# Fitting a helical minibinder to a Bacteroidota peptidase

Our starting design is a 76-residue minibinder that lays two helices across a surface made mostly of strands on its target, a peptidase from Bacteroidota.

Target sequence, possibly a single domain: MKITIGRIDKADFPKLILEDIDLKIDSGAYTSSIHCSDIEEITIDNESFIKFTLLDPEHPFYNNKEFTSKNYTSKIVKSSNGISEKRFMIQTEITIFNTTFPIYLTLSERKDMKFPILLGRKFLNKKFLIDTSKTNLSYKLKYTNK

Starting design: NEERLARAKAQYAYYNKKQLVVFKLMMSYKRKVEAGPTPELIAAFRKADAEVKRLHRILNPLEDEILELREIIAAQ

Structure prediction before any mutation:
Amino acid sequence: MKITIGRIDKADFPKLILEDIDLKIDSGAYTSSIHCSDIEEITIDNESFIKFTLLDPEHPFYNNKEFTSKNYTSKIVKSSNGISEKRFMIQTEITIFNTTFPIYLTLSERKDMKFPILLGRKFLNKKFLIDTSKTNLSYKLKYTNK
Amino acid sequence: NEERLARAKAQYAYYNKKQLVVFKLMMSYKRKVEAGPTPELIAAFRKADAEVKRLHRILNPLEDEILELREIIAAQ
Repeated sequence: MKITIGRIDKADFPKLILEDIDLKIDSGAYTSSIHCSDIEEITIDNESFIKFTLLDPEHPFYNNKEFTSKNYTSKIVKSSNGISEKRFMIQTEITIFNTTFPIYLTLSERKDMKFPILLGRKFLNKKFLIDTSKTNLSYKLKYTNK
Repeated sequence: NEERLARAKAQYAYYNKKQLVVFKLMMSYKRKVEAGPTPELIAAFRKADAEVKRLHRILNPLEDEILELREIIAAQ
């Protein structure tokens, strides 16, 4: 049985230390994305790592925390506007509707992202029904006493 | 399921590498078309673009399979 999700919501990313971060459902995109700054491949002891900072200084949830991950890949992605580009991709976890799921996130430096997180069809498929007339269904569930 | 995961990861790595190579080629042709379009350059761009799209049809199910198998293994 699929859970209904609205056009926007808030969710947690525990391994990225993000709570109640704004997200948009982007059914025009296949792969989910997160707004990052300072994305850089670095080499430490002949091993490659991806270094990135979540969000940018103008965002309310910006904490200037730098992340480094060995487990990343390069991926060609097609955004909702049909343009293909190369991005780095990490695997992490999202907690939404009181449930924690594995998720792939591509790292996006685009300054024109109005939402810090975009959830794509890859994550949404087989789990959610989209009702574009609704918002914050998971957020309301998280904070309901009933 | 660990053997299936290893196979899916190997297949993913193989096709992902191919797609990255074709993508670089596609972008090279795109820049040449923007600088001076000819029928030959446009055709080369479209062929590479179509191959990138074809490889998505292989890669996307592999990504789904990898995620699903990791969930199953983590629950054991």

On the binder's first helix, Q19, L20 and F23 gather around target I76. The second helix runs from K53, near target K78, past E63 and D64 at target K122, to L67 and E71 on target P102.

Plausible as they may be, all structures and binding effects here are computed predictions, with nothing measured. Each mutant is compared with the parent, the best design so far. Residues belong to the binder unless marked as the target's.

## N16Y + E63Q

N16, on the first helix, hydrogen-bonds to the backbone of target S74. E63, on the second, forms salt bridges with target K75 and K122. Can the N16Y + E63Q mutant out-bind the parent?

Prediction: No, it falls short.

The mutant has no reliable modelled placement. Glutamine lacks the charge for salt bridges, and tyrosine may be too bulky to stand in for asparagine, so either could be responsible. We keep the parent.

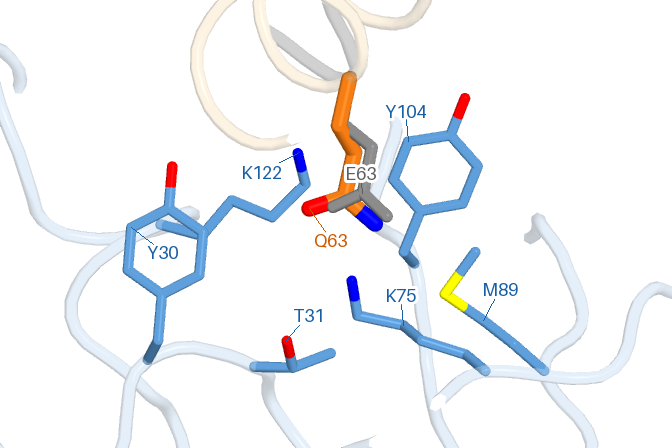
E63Q, with the mutant laid onto the parent's pose, shows the old side chain in gray, the new in orange, and target residues including K75, Y104 and K122 in blue. Here and below, any dashes link polar atoms that lie close in one sampled model; some don't hold up in repeat predictions, and the text doesn't count them.

## K53D + N60D

On the second helix, K53 sits near the like charge of target K78, and N60 rests against target Y30. Should K53D + N60D go into the affinity-maturation round?

Prediction: Yes; the pair seems to boost binding greatly.

D53 now forms a salt bridge with target K78, as does D49. D60 stays against target Y30, pairs with target K75 and makes a backbone hydrogen bond with target K122. Acids probably suit this lysine-rich surface, turning repulsion into attraction at position 53, although this mutant cannot divide the credit. It becomes the parent.

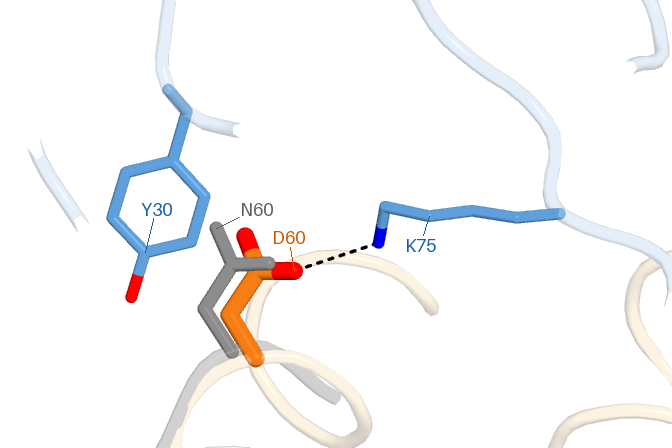
N60D is shown beside target Y30 and K75.

## Y12T + F23L + D53W

On the first helix, Y12 grazes target T73 and M89, while F23 lies against target I76, S84, E85 and K86. D53 pairs with target K78. With Y12T + F23L + D53W, does binding drop?

Prediction: Yes, it drops steeply.

No dependable arrangement emerges. Losing the ring at 23 and the charge at 53 could both hurt, and we cannot exclude a part for Y12T. The parent stays.

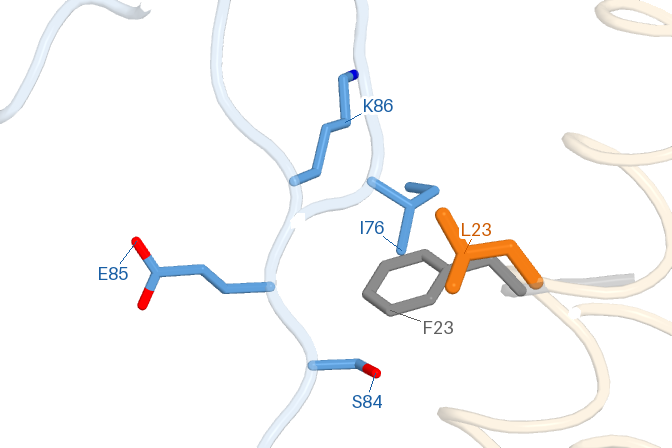
F23L is laid onto the parent's pose among target I76, S84, E85 and K86.

## E63L

E63 pairs with target K75 and K122 and also leans on target Y104. Does E63L favour or disfavour binding?

Prediction: It strongly disfavours binding.

The mutant cannot be placed with confidence. Leucine offers nonpolar bulk but nothing to balance the lysines, which suggests that the carboxylate matters here. We retain E63.

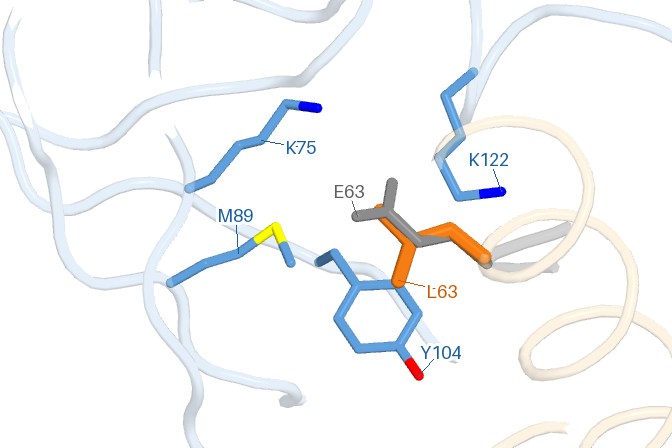
E63L appears with target K75, M89, Y104 and K122.

## D60T

D60 touches target Y30, pairs with target K75 and shares a backbone hydrogen bond with target K122. Does D60T leave binding intact?

Prediction: No, it impairs binding severely.

Threonine keeps only the contact with target Y30. Elsewhere, E63 slips off target Y104 and L67 off target Q91, though E71 gains a salt bridge with target K127. A neutral, branched side chain apparently seats this helix less well, so D60 remains.

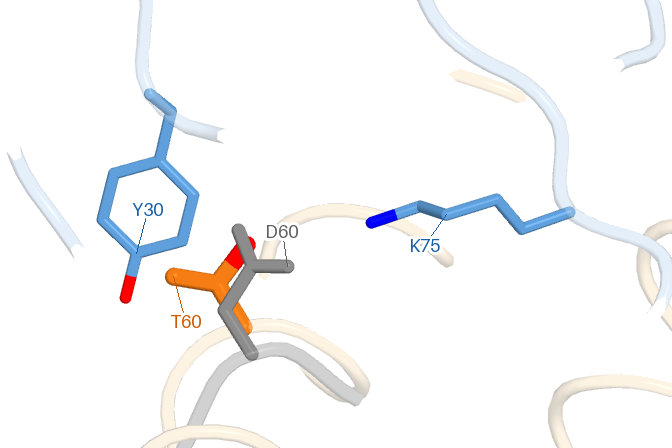
D60T is drawn next to target Y30 and K75.

## F23R

F23 spreads its ring across target I76, S84, E85 and K86. Can the F23R mutant out-bind the parent?

Prediction: No, it falls far short.

We might expect arginine to pair with target E85, but no trustworthy pose appears. This patch of strands probably prefers a flat, nonpolar ring to a flexible, charged chain. The parent stands.

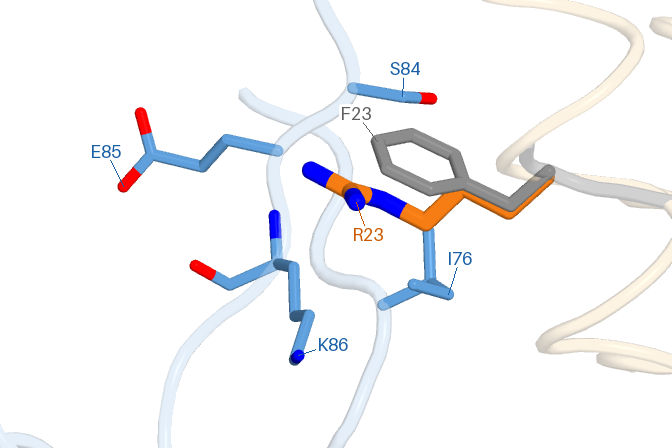
F23R is superimposed on the parent's pose, facing target I76, S84, E85 and K86.

## I66M + R70Q

Late in the second helix, I66 only brushes target Y104, while R70 lies against target Q91 and hydrogen-bonds to it. Should I66M + R70Q go forward?

Prediction: Yes; together they seem to boost binding.

M66 remains marginal. Q70 hydrogen-bonds to target Q91 and Y104 and touches target P102. E71 gains a salt bridge with target K127, while D60 loses its bridge to target K75. The contacts hint at glutamine's contribution, but neither replacement is tested alone. Both enter the parent.

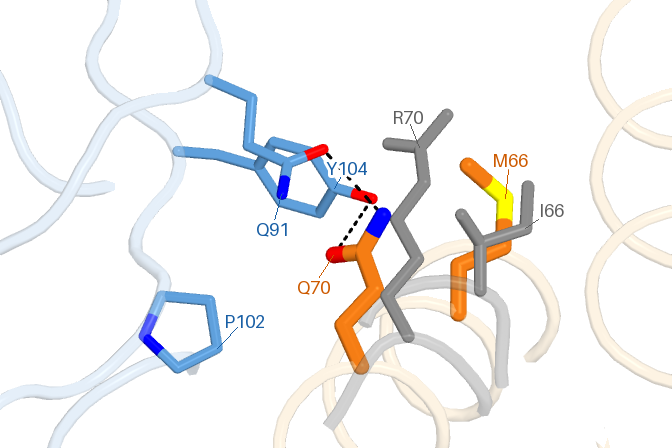
R70Q and I66M are shown with target Q91, P102 and Y104.

## E71V

Near the end of the second helix, E71 touches target P102 and forms a salt bridge with target K127. Does binding drop with E71V?

Prediction: No, it climbs.

Valine gives up the bridge and stays on target P102. Elsewhere, Y12 settles on target T73 and E63 gains a backbone hydrogen bond with target Y104, while Q70 loses its hold on target P102 and Y104. A compact hydrophobic group may suit the proline ring, though the wider shifts could also contribute. This mutant is our new parent.

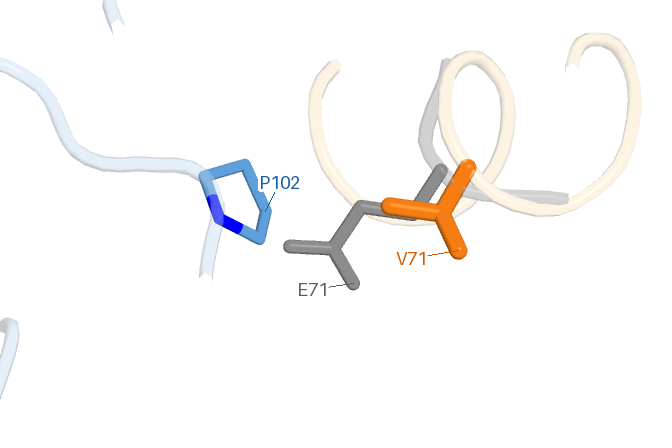
E71V is shown at target P102, with the old binder laid onto the new pose.

## F23H

In this parent, F23 covers target I76, S84 and E85. Does F23H favour or disfavour binding?

Prediction: It disfavours binding by a wide margin.

Histidine still reaches target I76 and E85 but loses target S84, and the contacts of D60 rearrange. Aromatic character alone seems insufficient, perhaps because this ring is smaller and more polar. We keep phenylalanine.

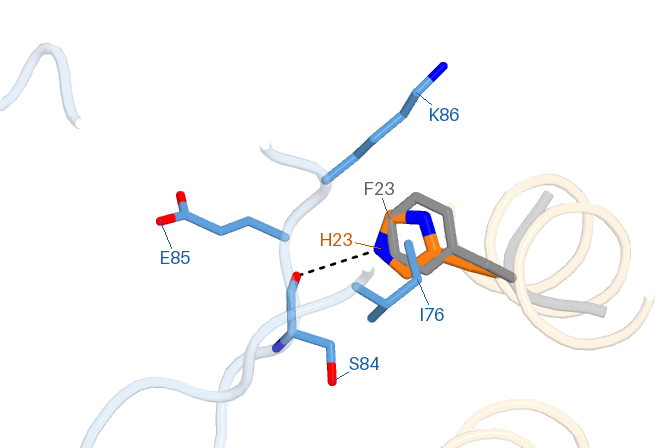
F23H appears among target I76, S84, E85 and K86.

## F23Q + L67V

F23 rests on target I76, S84 and E85, while L67, on the second helix, nestles against target Q91, P102 and Y104. Does F23Q + L67V leave binding intact?

Prediction: No, it impairs binding greatly.

The mutant's position on the target is uncertain. Glutamine is polar and valine is shorter than leucine, so packing may suffer on both helices. Neither is adopted.

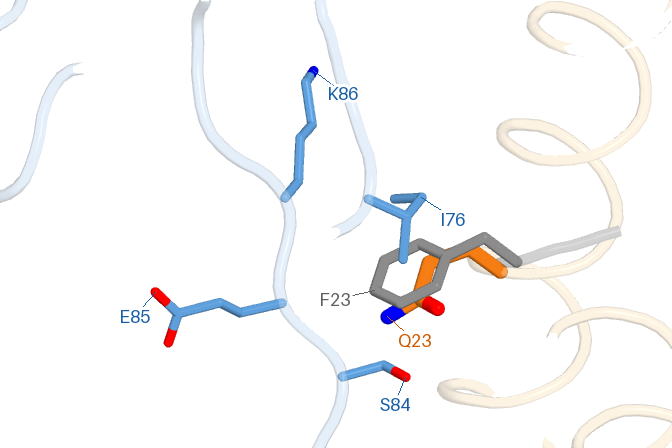
F23Q is drawn against target I76, S84, E85 and K86.

## D49L + D64N

On the second helix, D49 forms a salt bridge with target K78, and D64 with target K122. Can the D49L + D64N mutant out-bind the parent?

Prediction: No, it falls a long way short.

L49 finds no lasting contact, and N64 only skims target Y30 and K122. Lost charge pairing is the likely cost, though we cannot tell which acid matters more. Both aspartates stay.

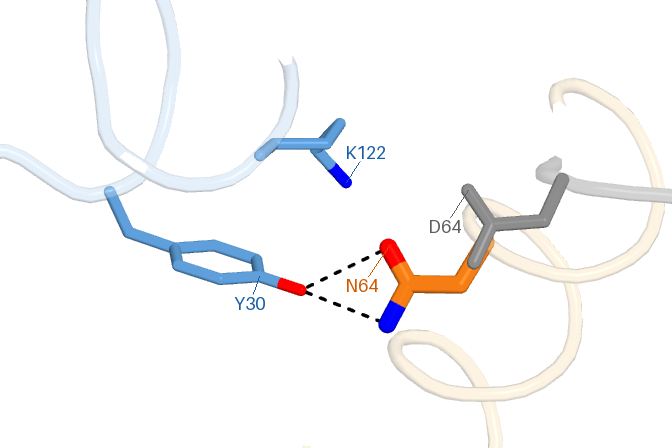
D64N is shown near target Y30 and K122.

## F23I + E63H + Q70M

F23 covers the patch around target I76, E63 pairs with target K75 and K122, and Q70 hydrogen-bonds to target Q91. Should F23I + E63H + Q70M go into the affinity-maturation round?

Prediction: No; the combination seems to undermine binding badly.

There is no convincing pose to inspect. Earlier single replacements make positions 23 and 63 plausible culprits, and methionine is also a poor hydrogen-bond partner. The parent is unchanged.

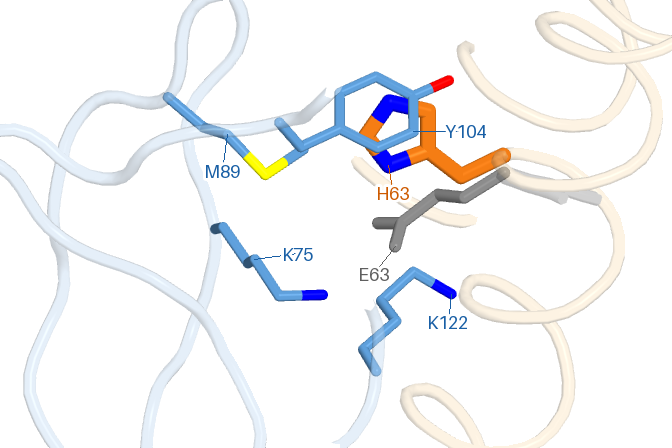
E63H is overlaid on the parent's pose with target K75, M89, Y104 and K122.

## Y12F + H56S

Y12 leans on target T73. H56, on the second helix, presses against target I76 and hydrogen-bonds to its backbone. Does binding drop with Y12F + H56S?

Prediction: Yes, it drops.

F12 preserves the contact with target T73, whereas S56 scarcely reaches target I76 and loses the hydrogen bond. Although V52 now touches that isoleucine, serine's short reach looks the likelier cause, an inference this pair cannot confirm. We carry neither forward.

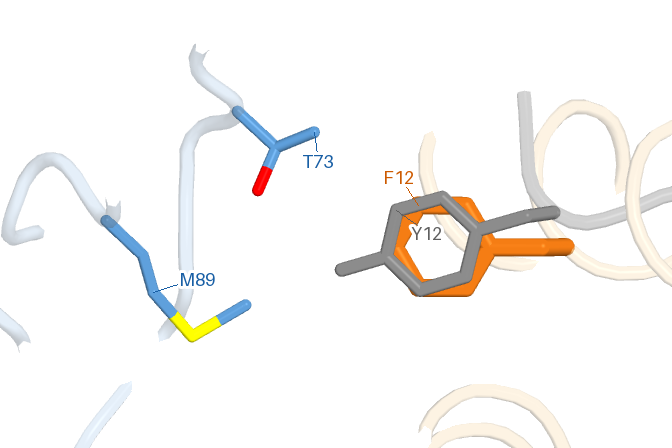
Y12F appears beside target T73 and M89.

## M26Y + M66I + Q70H

M26, on the first helix, just grazes target S84, as M66 does target Y104. Q70 hydrogen-bonds to target Q91. Does M26Y + M66I + Q70H favour or disfavour binding?

Prediction: It favours binding.

Y26 lies against target S84 and hydrogen-bonds to its backbone, while K30 reaches target I83 and L20 reaches target K86. The restored I66 remains peripheral, and H70 keeps the bond to target Q91. A broader footprint for the first helix may explain the gain, though no mutant isolates M26Y. All three join the parent.

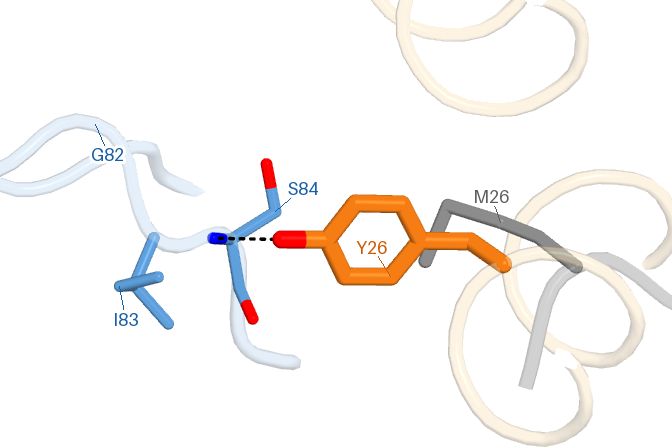
M26Y is shown with target G82, I83 and S84.

## D60N + L67N

D60 rests on target Y30 and makes a backbone hydrogen bond with target K122. L67 sits against target Q91, P102 and Y104. Does D60N + L67N leave binding intact?

Prediction: No, it impairs binding.

N60 stays on target Y30 and shifts its backbone hydrogen bond there. N67 leaves leucine's patch and merely brushes target K122. Lost charge and lost hydrophobic packing may both contribute. We keep the parent.

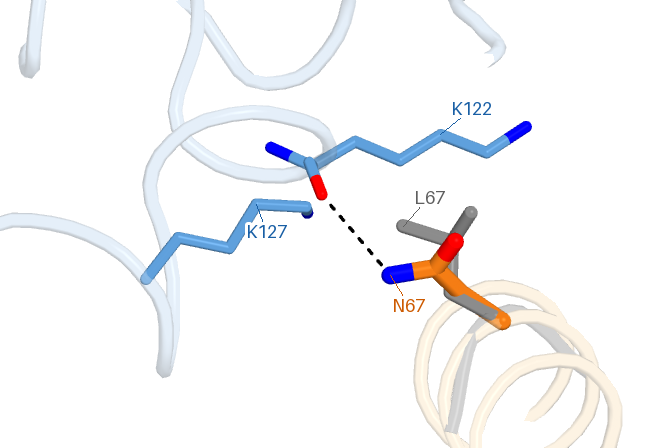
L67N is drawn with target K122 and K127, the old binder laid onto the new pose.

## F23H + Y29L + D60N

F23 spans target I76, S84, E85 and K86, while Y29, on the same helix, has no consistent target partner. D60 meets target Y30 and K122. Can the F23H + Y29L + D60N mutant out-bind the parent?

Prediction: No, it falls far short.

H23 loses target K86 but keeps its other neighbours and hydrogen-bonds to the backbone of target S84. L29 remains unengaged, and N60 retains only target Y30. These modest changes do not fully explain so large a fall, though it agrees with F23H alone. The parent stays.

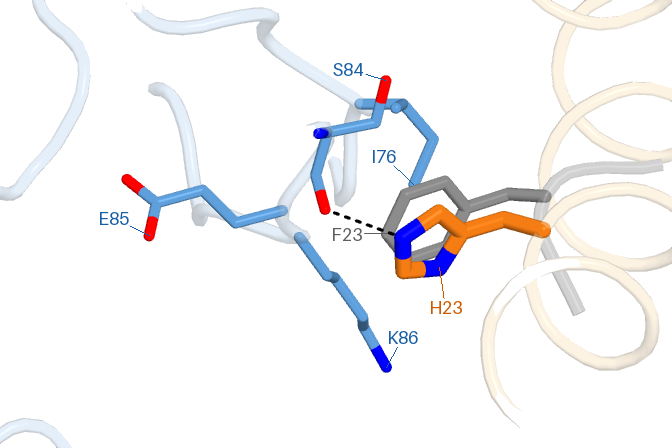
F23H is shown facing target I76, S84, E85 and K86.

## What does this target want from a binder?

The best design overall is the parent formed by M26Y + M66I + Q70H. Relative to the start, it carries M26Y + K53D + N60D + R70H + E71V. Its predicted binding is far better, and its interface is confidently modelled.

Final sequence: NEERLARAKAQYAYYNKKQLVVFKLYMSYKRKVEAGPTPELIAAFRKADAEVDRLHRILDPLEDEILELHVIIAAQ

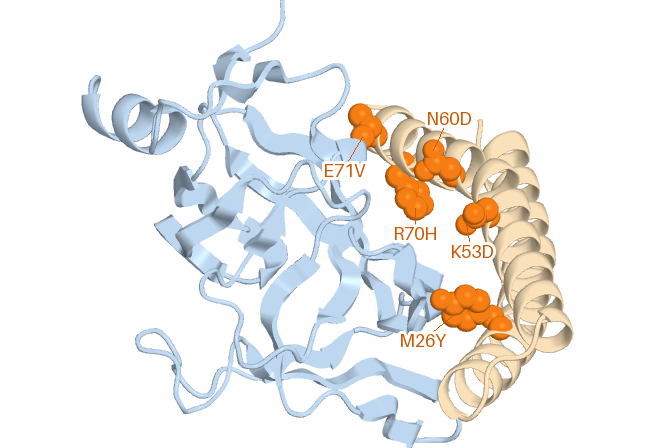
The whole final complex shows the target in pale blue and the binder in pale orange, with side chains that differ from the start as orange spheres.

Along the second helix, the predictions favour acids facing the target's lysines: D49 and D53 at target K78, and D60, E63 and D64 around target K75 and K122. Single replacements support D60 and E63 most directly.

On the first helix, they favour phenylalanine at 23, beside Q19 and L20 on target I76. Every mutant that replaces it fares far worse in the predictions, including those with only histidine or arginine there. At target P102, they prefer valine to glutamate at 71 and, less certainly, favour keeping leucine at 67.

The favoured design also has side chains able to reach and hydrogen-bond to the target's strands: N16, Y26 and H56 to the backbone, and H70 to target Q91. Evidence for these comes only from combined replacements.

The predictions argue against neutralising the acids that face those lysines, replacing the nonpolar ring at 23 and, more tentatively, shortening the side chains at 56 and 67.